Biochemist: Which surface does this nanobody cover on its target, an AsnC-family transcriptional regulator from Lentibacter? I number both chains sequentially, without an antibody scheme.

The target, possibly a single domain of the protein, is MSDCVFVQLRCKPGTTYKVAEALLLKELHSELYSTSGEWDLLLKVYVPKGEDVGKFVNERLLDVVGIERSLTTLTFKAF

The starting nanobody is DVQLQASGGGSVQAGGSLRLSCVASQNISINTTMGWYRQVPGSQRERVALIHSDYIDYAGSVEGRFTISRDNAKNSIYLQMNNLKPEDSAVYYCRARSSSVYWGQGTQVTVSS

Predicted complex (target, then binder):
Amino acid sequence: MSDCVFVQLRCKPGTTYKVAEALLLKELHSELYSTSGEWDLLLKVYVPKGEDVGKFVNERLLDVVGIERSLTTLTFKAF
Amino acid sequence: DVQLQASGGGSVQAGGSLRLSCVASQNISINTTMGWYRQVPGSQRERVALIHSDYIDYAGSVEGRFTISRDNAKNSIYLQMNNLKPEDSAVYYCRARSSSVYWGQGTQVTVSS
Repeated sequence: MSDCVFVQLRCKPGTTYKVAEALLLKELHSELYSTSGEWDLLLKVYVPKGEDVGKFVNERLLDVVGIERSLTTLTFKAF
Repeated sequence: DVQLQASGGGSVQAGGSLRLSCVASQNISINTTMGWYRQVPGSQRERVALIHSDYIDYAGSVEGRFTISRDNAKNSIYLQMNNLKPEDSAVYYCRARSSSVYWGQGTQVTVSS
């Protein structure tokens, strides 16, 4: 069973579309949204069972130009 | 759990066109990555086209000739293949990525010189 986590990204000004396009090829997210407020993008991510969450996410963000910050939020129970 | 049904393959002369369809068994969010892959016997499946909301990516070998589209009302994606070449001959598979990766059955495309 895959673990569901959420990743929020803050992008350098003017780069959000380029970041979103680059993420398409990384096989990271199942869903991707642009958001208002402090963060620019919200990713819904299913991490394959047995994978290290931090490694799985970070490996796929490493070479994406335009990301200033990321925040990974673990989840415990879906209601 | 998504079931994908691909169709529209066939035989065509070089320079011709075909349109592939892939229908999902249930509503798929527009914000789900779907796409087309193809495989020649003895090789790995290769990406042909991906679509996620407004974002589209094509393999370089098909860019300008193939067009992927999505019709949410019909739970379908399509691949319009124009100016087909013999090297486009392959089994074409549709794919959806959500909580897991789901593959459709392949549809054969054969392009003769």

Structural biologist: The site runs along a helix, through the following loop and onto neighboring strands. All structures and effects on binding here are computed, with no experiment behind them.

Biochemist: What does D57R+S98T do to the starting nanobody?

Structural biologist: Predicted binding is essentially unchanged. The mutant reverses a charge in CDR2 and adds a methyl group in CDR3, but neither it nor the start has a reliable placement on the target. The start remains the working design.

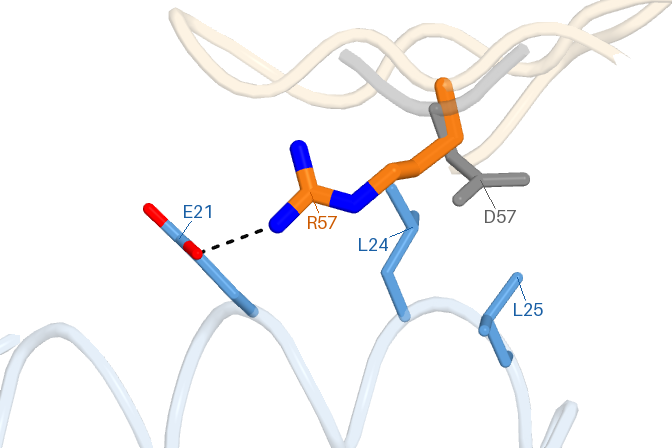
Binder replacement D57R with target E21, L24 and L25, showing the old side chain in gray, the new one in orange and target residues in blue. Here and below, any dashes link polar atoms that lie close in one sampled model; some don't hold up in repeat predictions, and the text doesn't count them.

Biochemist: And R97Y, in CDR3?

Structural biologist: It is predicted to weaken binding. A flexible, positive side chain becomes a neutral ring, though with the docking uncertain I cannot name a lost contact.

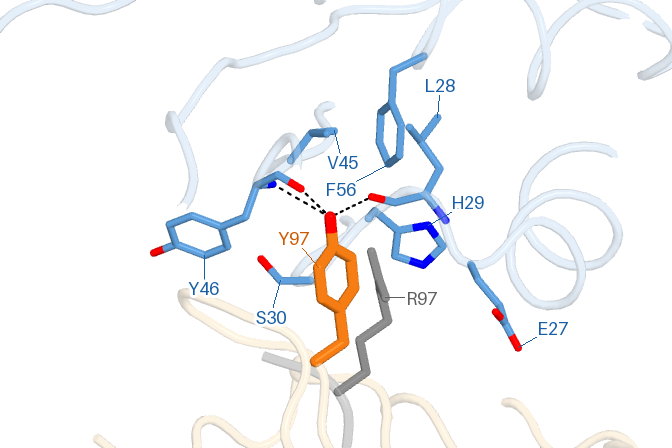
Binder replacement R97Y with target residues including E27, H29, S30 and Y46.

Biochemist: How about S99L in the same loop?

Structural biologist: That is predicted to be deleterious. Leucine is bulkier and greasier than serine, but there is no dependable structure to show why that matters.

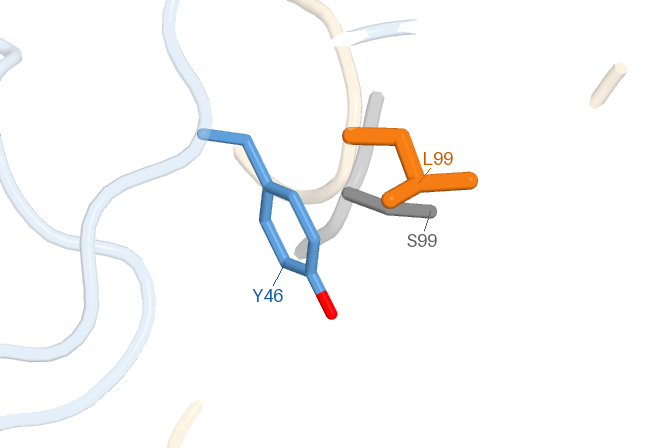
Binder replacement S99L with target Y46.

Biochemist: What comes of L50V+R95Y?

Structural biologist: Predicted binding is reduced. CDR2 gets a shorter hydrophobic side chain and CDR3 loses a positive charge. Either could be responsible, and the placement remains unresolved.

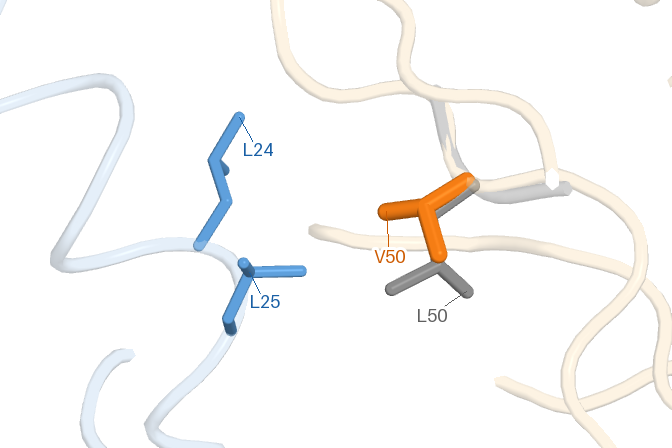
Binder replacement L50V with target L24 and L25.

Biochemist: And R95K alone?

Structural biologist: It is predicted to be neutral. Lysine preserves the charge, though a tie between two uncertain complexes says little. The working design keeps arginine.

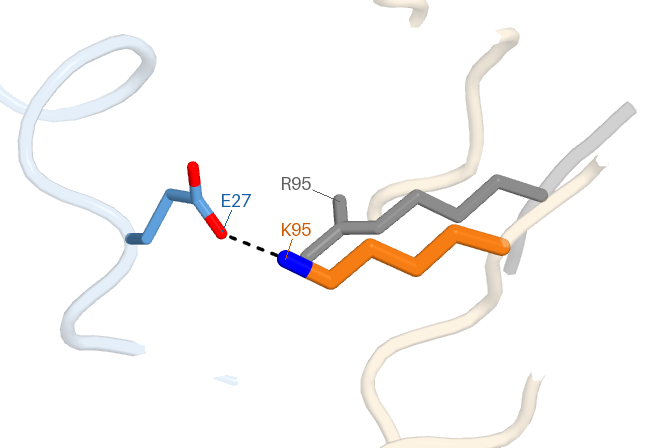
Binder replacement R95K with target E27.

Biochemist: What about N31K+Y55A+R97K?

Structural biologist: The combination is predicted to destabilize the complex. It alters every CDR without yielding a trustworthy orientation, so the cause is unclear and the start stays.

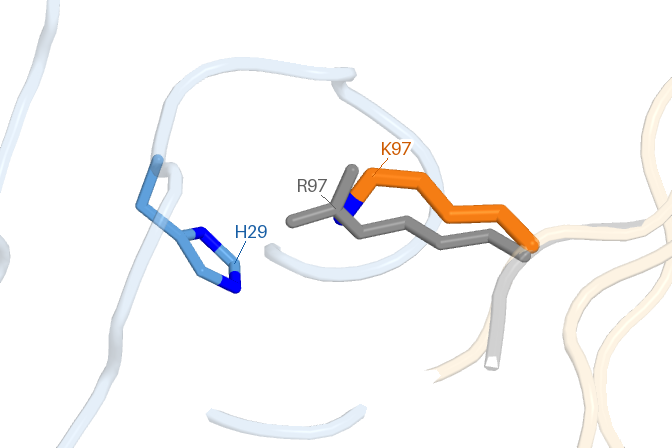
Binder replacement R97K with target H29, the old binder overlaid on the new pose.

Biochemist: What does Y55V do?

Structural biologist: It is predicted to strengthen binding, and becomes the working design. The nanobody now docks convincingly, with V55 of CDR2 lying against Y17, A20 and E21 on the target helix. Alanine's tiny side chain leaves a shallow nonpolar patch there, which compact, branched valine plausibly fits better than tyrosine.

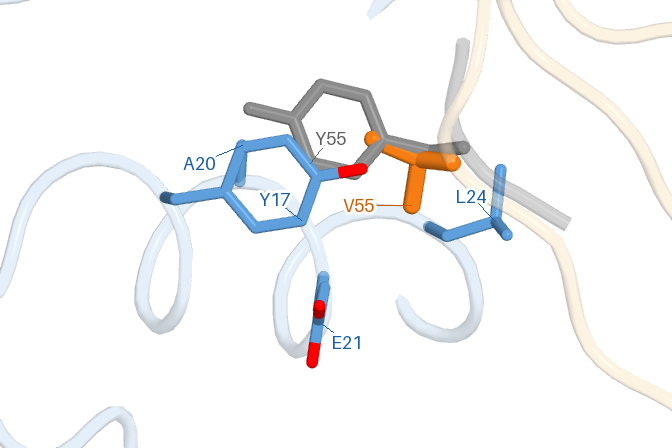
Binder replacement Y55V with target Y17, A20, E21 and L24.

Biochemist: And N31S+V55Y on that background?

Structural biologist: Predicted binding is reduced, so it is dropped. In the working design, N31 of CDR1 hydrogen-bonds to the backbone of target L32 and rests on target Y33, while V55 holds the helix. The mutant loses that defined arrangement. Restoring tyrosine could be enough to explain it, though serine may contribute.

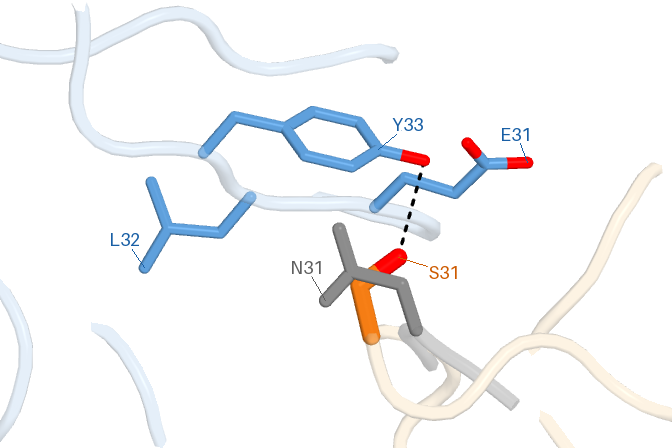
Binder replacement N31S with target E31, L32 and Y33.

Biochemist: How does T32R+T33V+S98G fare?

Structural biologist: It is predicted to be beneficial, and all three replacements carry forward. In CDR1, T33 lay against target L24. V33 keeps that contact, adds target H29 and forms a backbone-to-backbone hydrogen bond with target S30. Exchanging a hydroxyl for a methyl should suit a leucine neighbor. Binder T32 only grazed target S30, and R32 grazes both S30 and E31. Binder G98, like the serine before it, just brushes target S30 and Y46.

Nearby, binder R97 trades a hydrogen bond to the backbone of target E27 for bonds to the backbones of L24 and H29. Binder H52 gains a bond to the target L32 backbone, while binder N31 loses its own, along with its packing against Y33. No single replacement can take the credit.

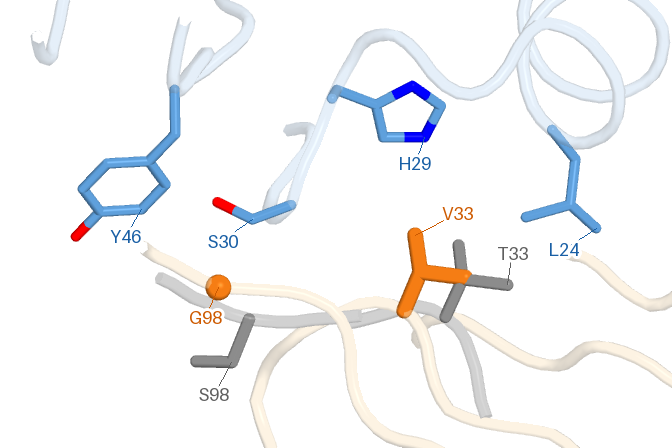
Binder replacements T33V and S98G with target L24, H29, S30 and Y46.

Biochemist: What happens with H52A, in CDR2?

Structural biologist: Predicted binding is improved, making this the working design. Histidine pressed against target E31 and L32 and bonded to the L32 backbone, whereas alanine merely skims target L24. However, binder R32 now settles against target E31, and binder N31 exchanges a hydrogen bond to target Y33 for packing against it. I infer that the ring was keeping CDR1 from seating on the strand, a cost its own contacts did not repay.

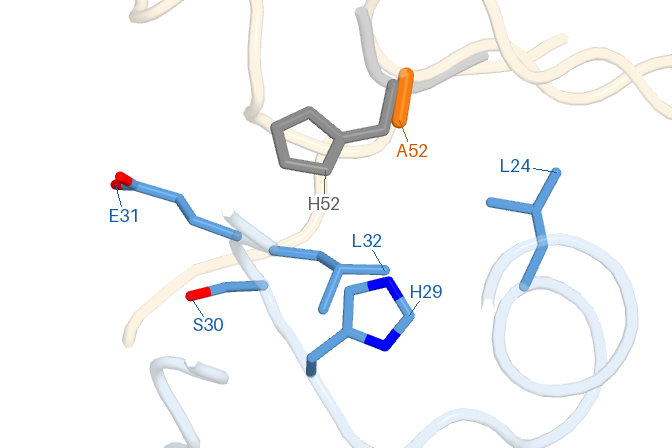
Binder replacement H52A with target L24, H29, S30, E31 and L32.

Biochemist: And N31S+R32T+S99A?

Structural biologist: That mutant is predicted to weaken binding sharply and is set aside. Binder R32 lay along target S30 and E31, forming a salt bridge with E31. Short, neutral threonine hardly reaches either. Binder S31 still contacts target Y33 and hydrogen-bonds to it, but lacks asparagine's bond to the L32 backbone. Binder A99 stays against target Y46 while losing the backbone hydrogen bond that S99 made to target S2. The missing salt bridge is a plausible cause, but is not isolated.

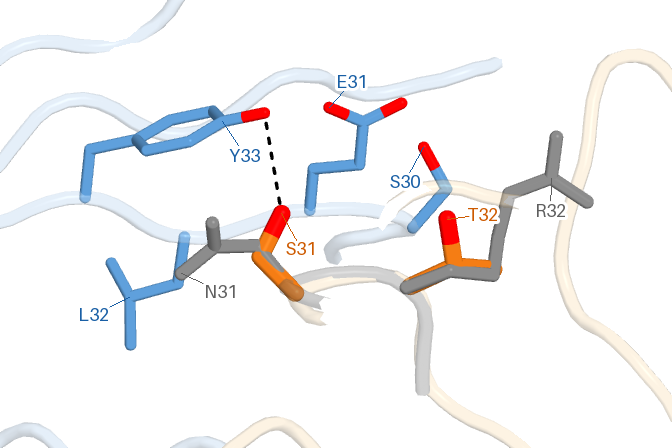
Binder replacements N31S and R32T with target S30, E31, L32 and Y33.

Biochemist: What about S29V+V33L+S99A?

Structural biologist: It is predicted to be strongly deleterious, so the working design stands. Binder L33 retains the backbone bond to target S30 but sits against H29 instead of L24. Binder V29 gives up serine's faint contact with target E31 and Y33, while A99 preserves the contacts of S99.

Binder V55 gains target L24, but R32 no longer packs against target E31, and R97 swaps its bonds to the target L24 and H29 backbones for one to the E27 backbone. The longer leucine may be displacing its neighbors, although S29V could share the blame.

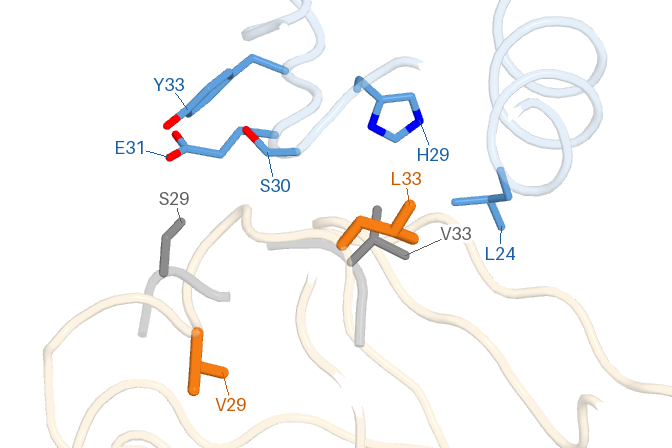
Binder replacements V33L and S29V with target L24, H29, S30, E31 and Y33.

Biochemist: How does R32E+L50N+S99D compare?

Structural biologist: It is predicted to destabilize the complex greatly and is not kept. Binder E32 puts a negative charge beside target E31, where arginine made a salt bridge. Binder N50 still meets target L24, but offers a polar amide in place of a hydrophobic partner. Binder D99 maintains the contacts with target S2 and Y46. Meanwhile, binder D57 picks up target L24, and V55 slips off target Y17. Repulsion and a poorer hydrophobic match could both contribute.

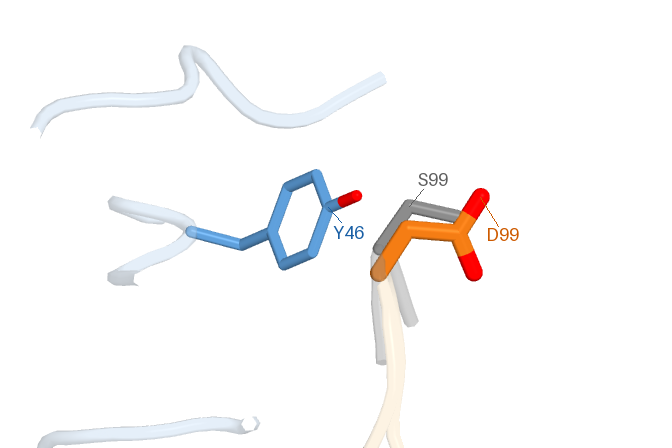
Binder replacement S99D with target Y46.

Biochemist: And G98W+S99L?

Structural biologist: Predicted binding is much reduced, and this pair is discarded. Binder G98 sat lightly by target S30 and Y46, with S99 against Y46 and bonded through its backbone to target S2. With two large side chains there, the model can no longer place the nanobody reliably. Crowding is a reasonable guess, and losing glycine may also restrict the loop's shape.

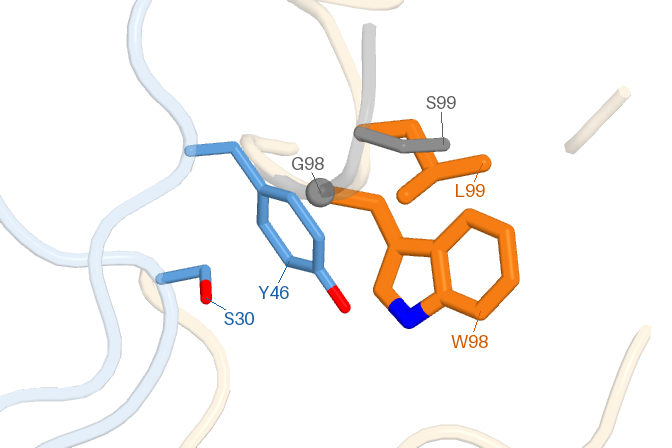
Binder replacements S99L and G98W with target S30 and Y46.

Biochemist: What does A52N+S99A do?

Structural biologist: The pair is predicted to stabilize the complex and enters the working design. Where A52 only skimmed target L24, N52 hydrogen-bonds to target H29, and binder V33 comes to rest against H29 too. Asparagine may provide polar reach without histidine's bulk. Binder A99 keeps the contact with target Y46 and the bond to target S2, which uses the binder backbone and needs no serine hydroxyl. The new contacts point toward N52, but the shares cannot be separated. S99A also appeared in two much poorer mutants, which shows how companions can obscure a replacement's effect.

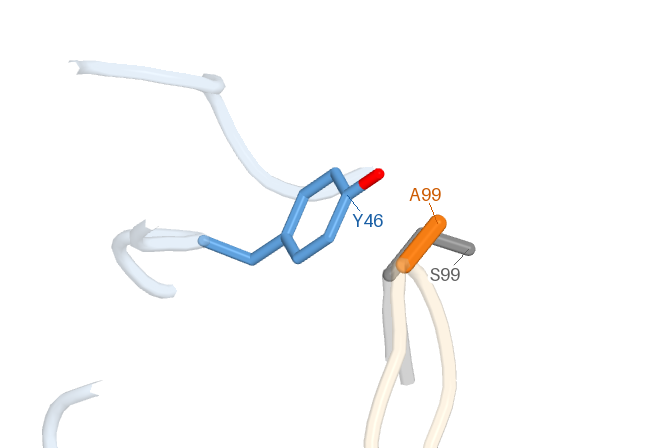
Binder replacement S99A with target Y46.

Biochemist: And R97Q?

Structural biologist: It is predicted to weaken binding greatly, so arginine stays. Binder R97 hydrogen-bonds to the backbones of target L24 and H29, lies against E27 and S30, and forms a salt bridge with E27. Glutamine retains only the S30 contact. It probably lacks the reach, charge and array of hydrogen-bond donors that this loop accommodates.

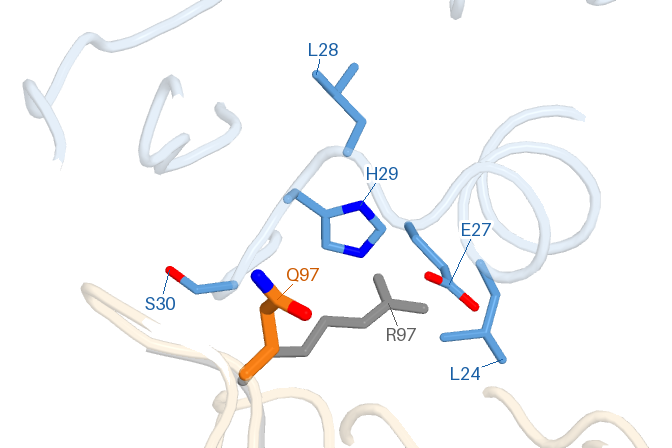
Binder replacement R97Q with target L24, E27, L28, H29 and S30.

Biochemist: Which design comes out best overall?

Structural biologist: The one carrying T32R+T33V+H52N+Y55V+S98G+S99A. Its predicted binding is far better than the start's, and its interface is modelled with confidence.

Its sequence is DVQLQASGGGSVQAGGSLRLSCVASQNISINRVMGWYRQVPGSQRERVALINSDVIDYAGSVEGRFTISRDNAKNSIYLQMNNLKPEDSAVYYCRARGASVYWGQGTQVTVSS

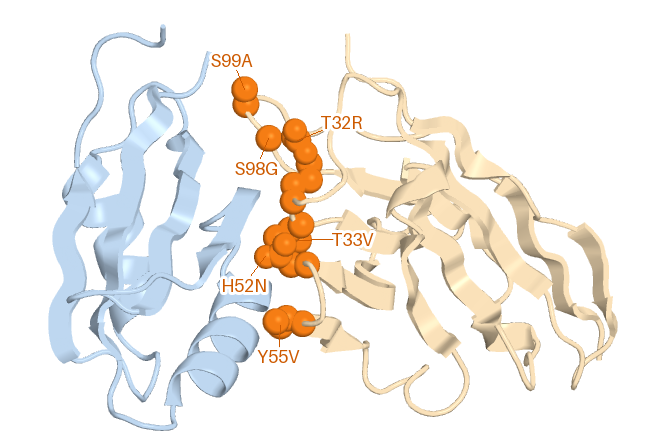
The whole final complex, with the target in pale blue, the binder in pale orange and side chains that differ from the start as orange spheres.

Biochemist: So what does this target want from a binder?

Structural biologist: Along the helix, the predictions favor modest hydrophobic side chains: binder V55 against target A20 and E21, and V33 and L50 against target L24. Binder D57 and framework R47 flank target L25. At the loop, they favor positive charge, with binder R95 and R97 pairing with target E27, and R97 also bonding to the target backbone. Binder N52 offers a small polar partner for target H29, and V33 pairs backbones with target S30. Small residues suit binder positions 98 and 99, beside target S2 and Y46. Arginine at binder position 32 complements target E31 in intermediate designs, though it is not among the final model's main contacts.

The predictions argue against tyrosine at binder position 55, histidine at 52 and giving up arginine at 97. More tentatively, since the evidence comes largely from combined replacements or uncertain structures, they disfavor an acid at 32, leucine at 33, a polar residue at 50 and bulk at 98 and 99.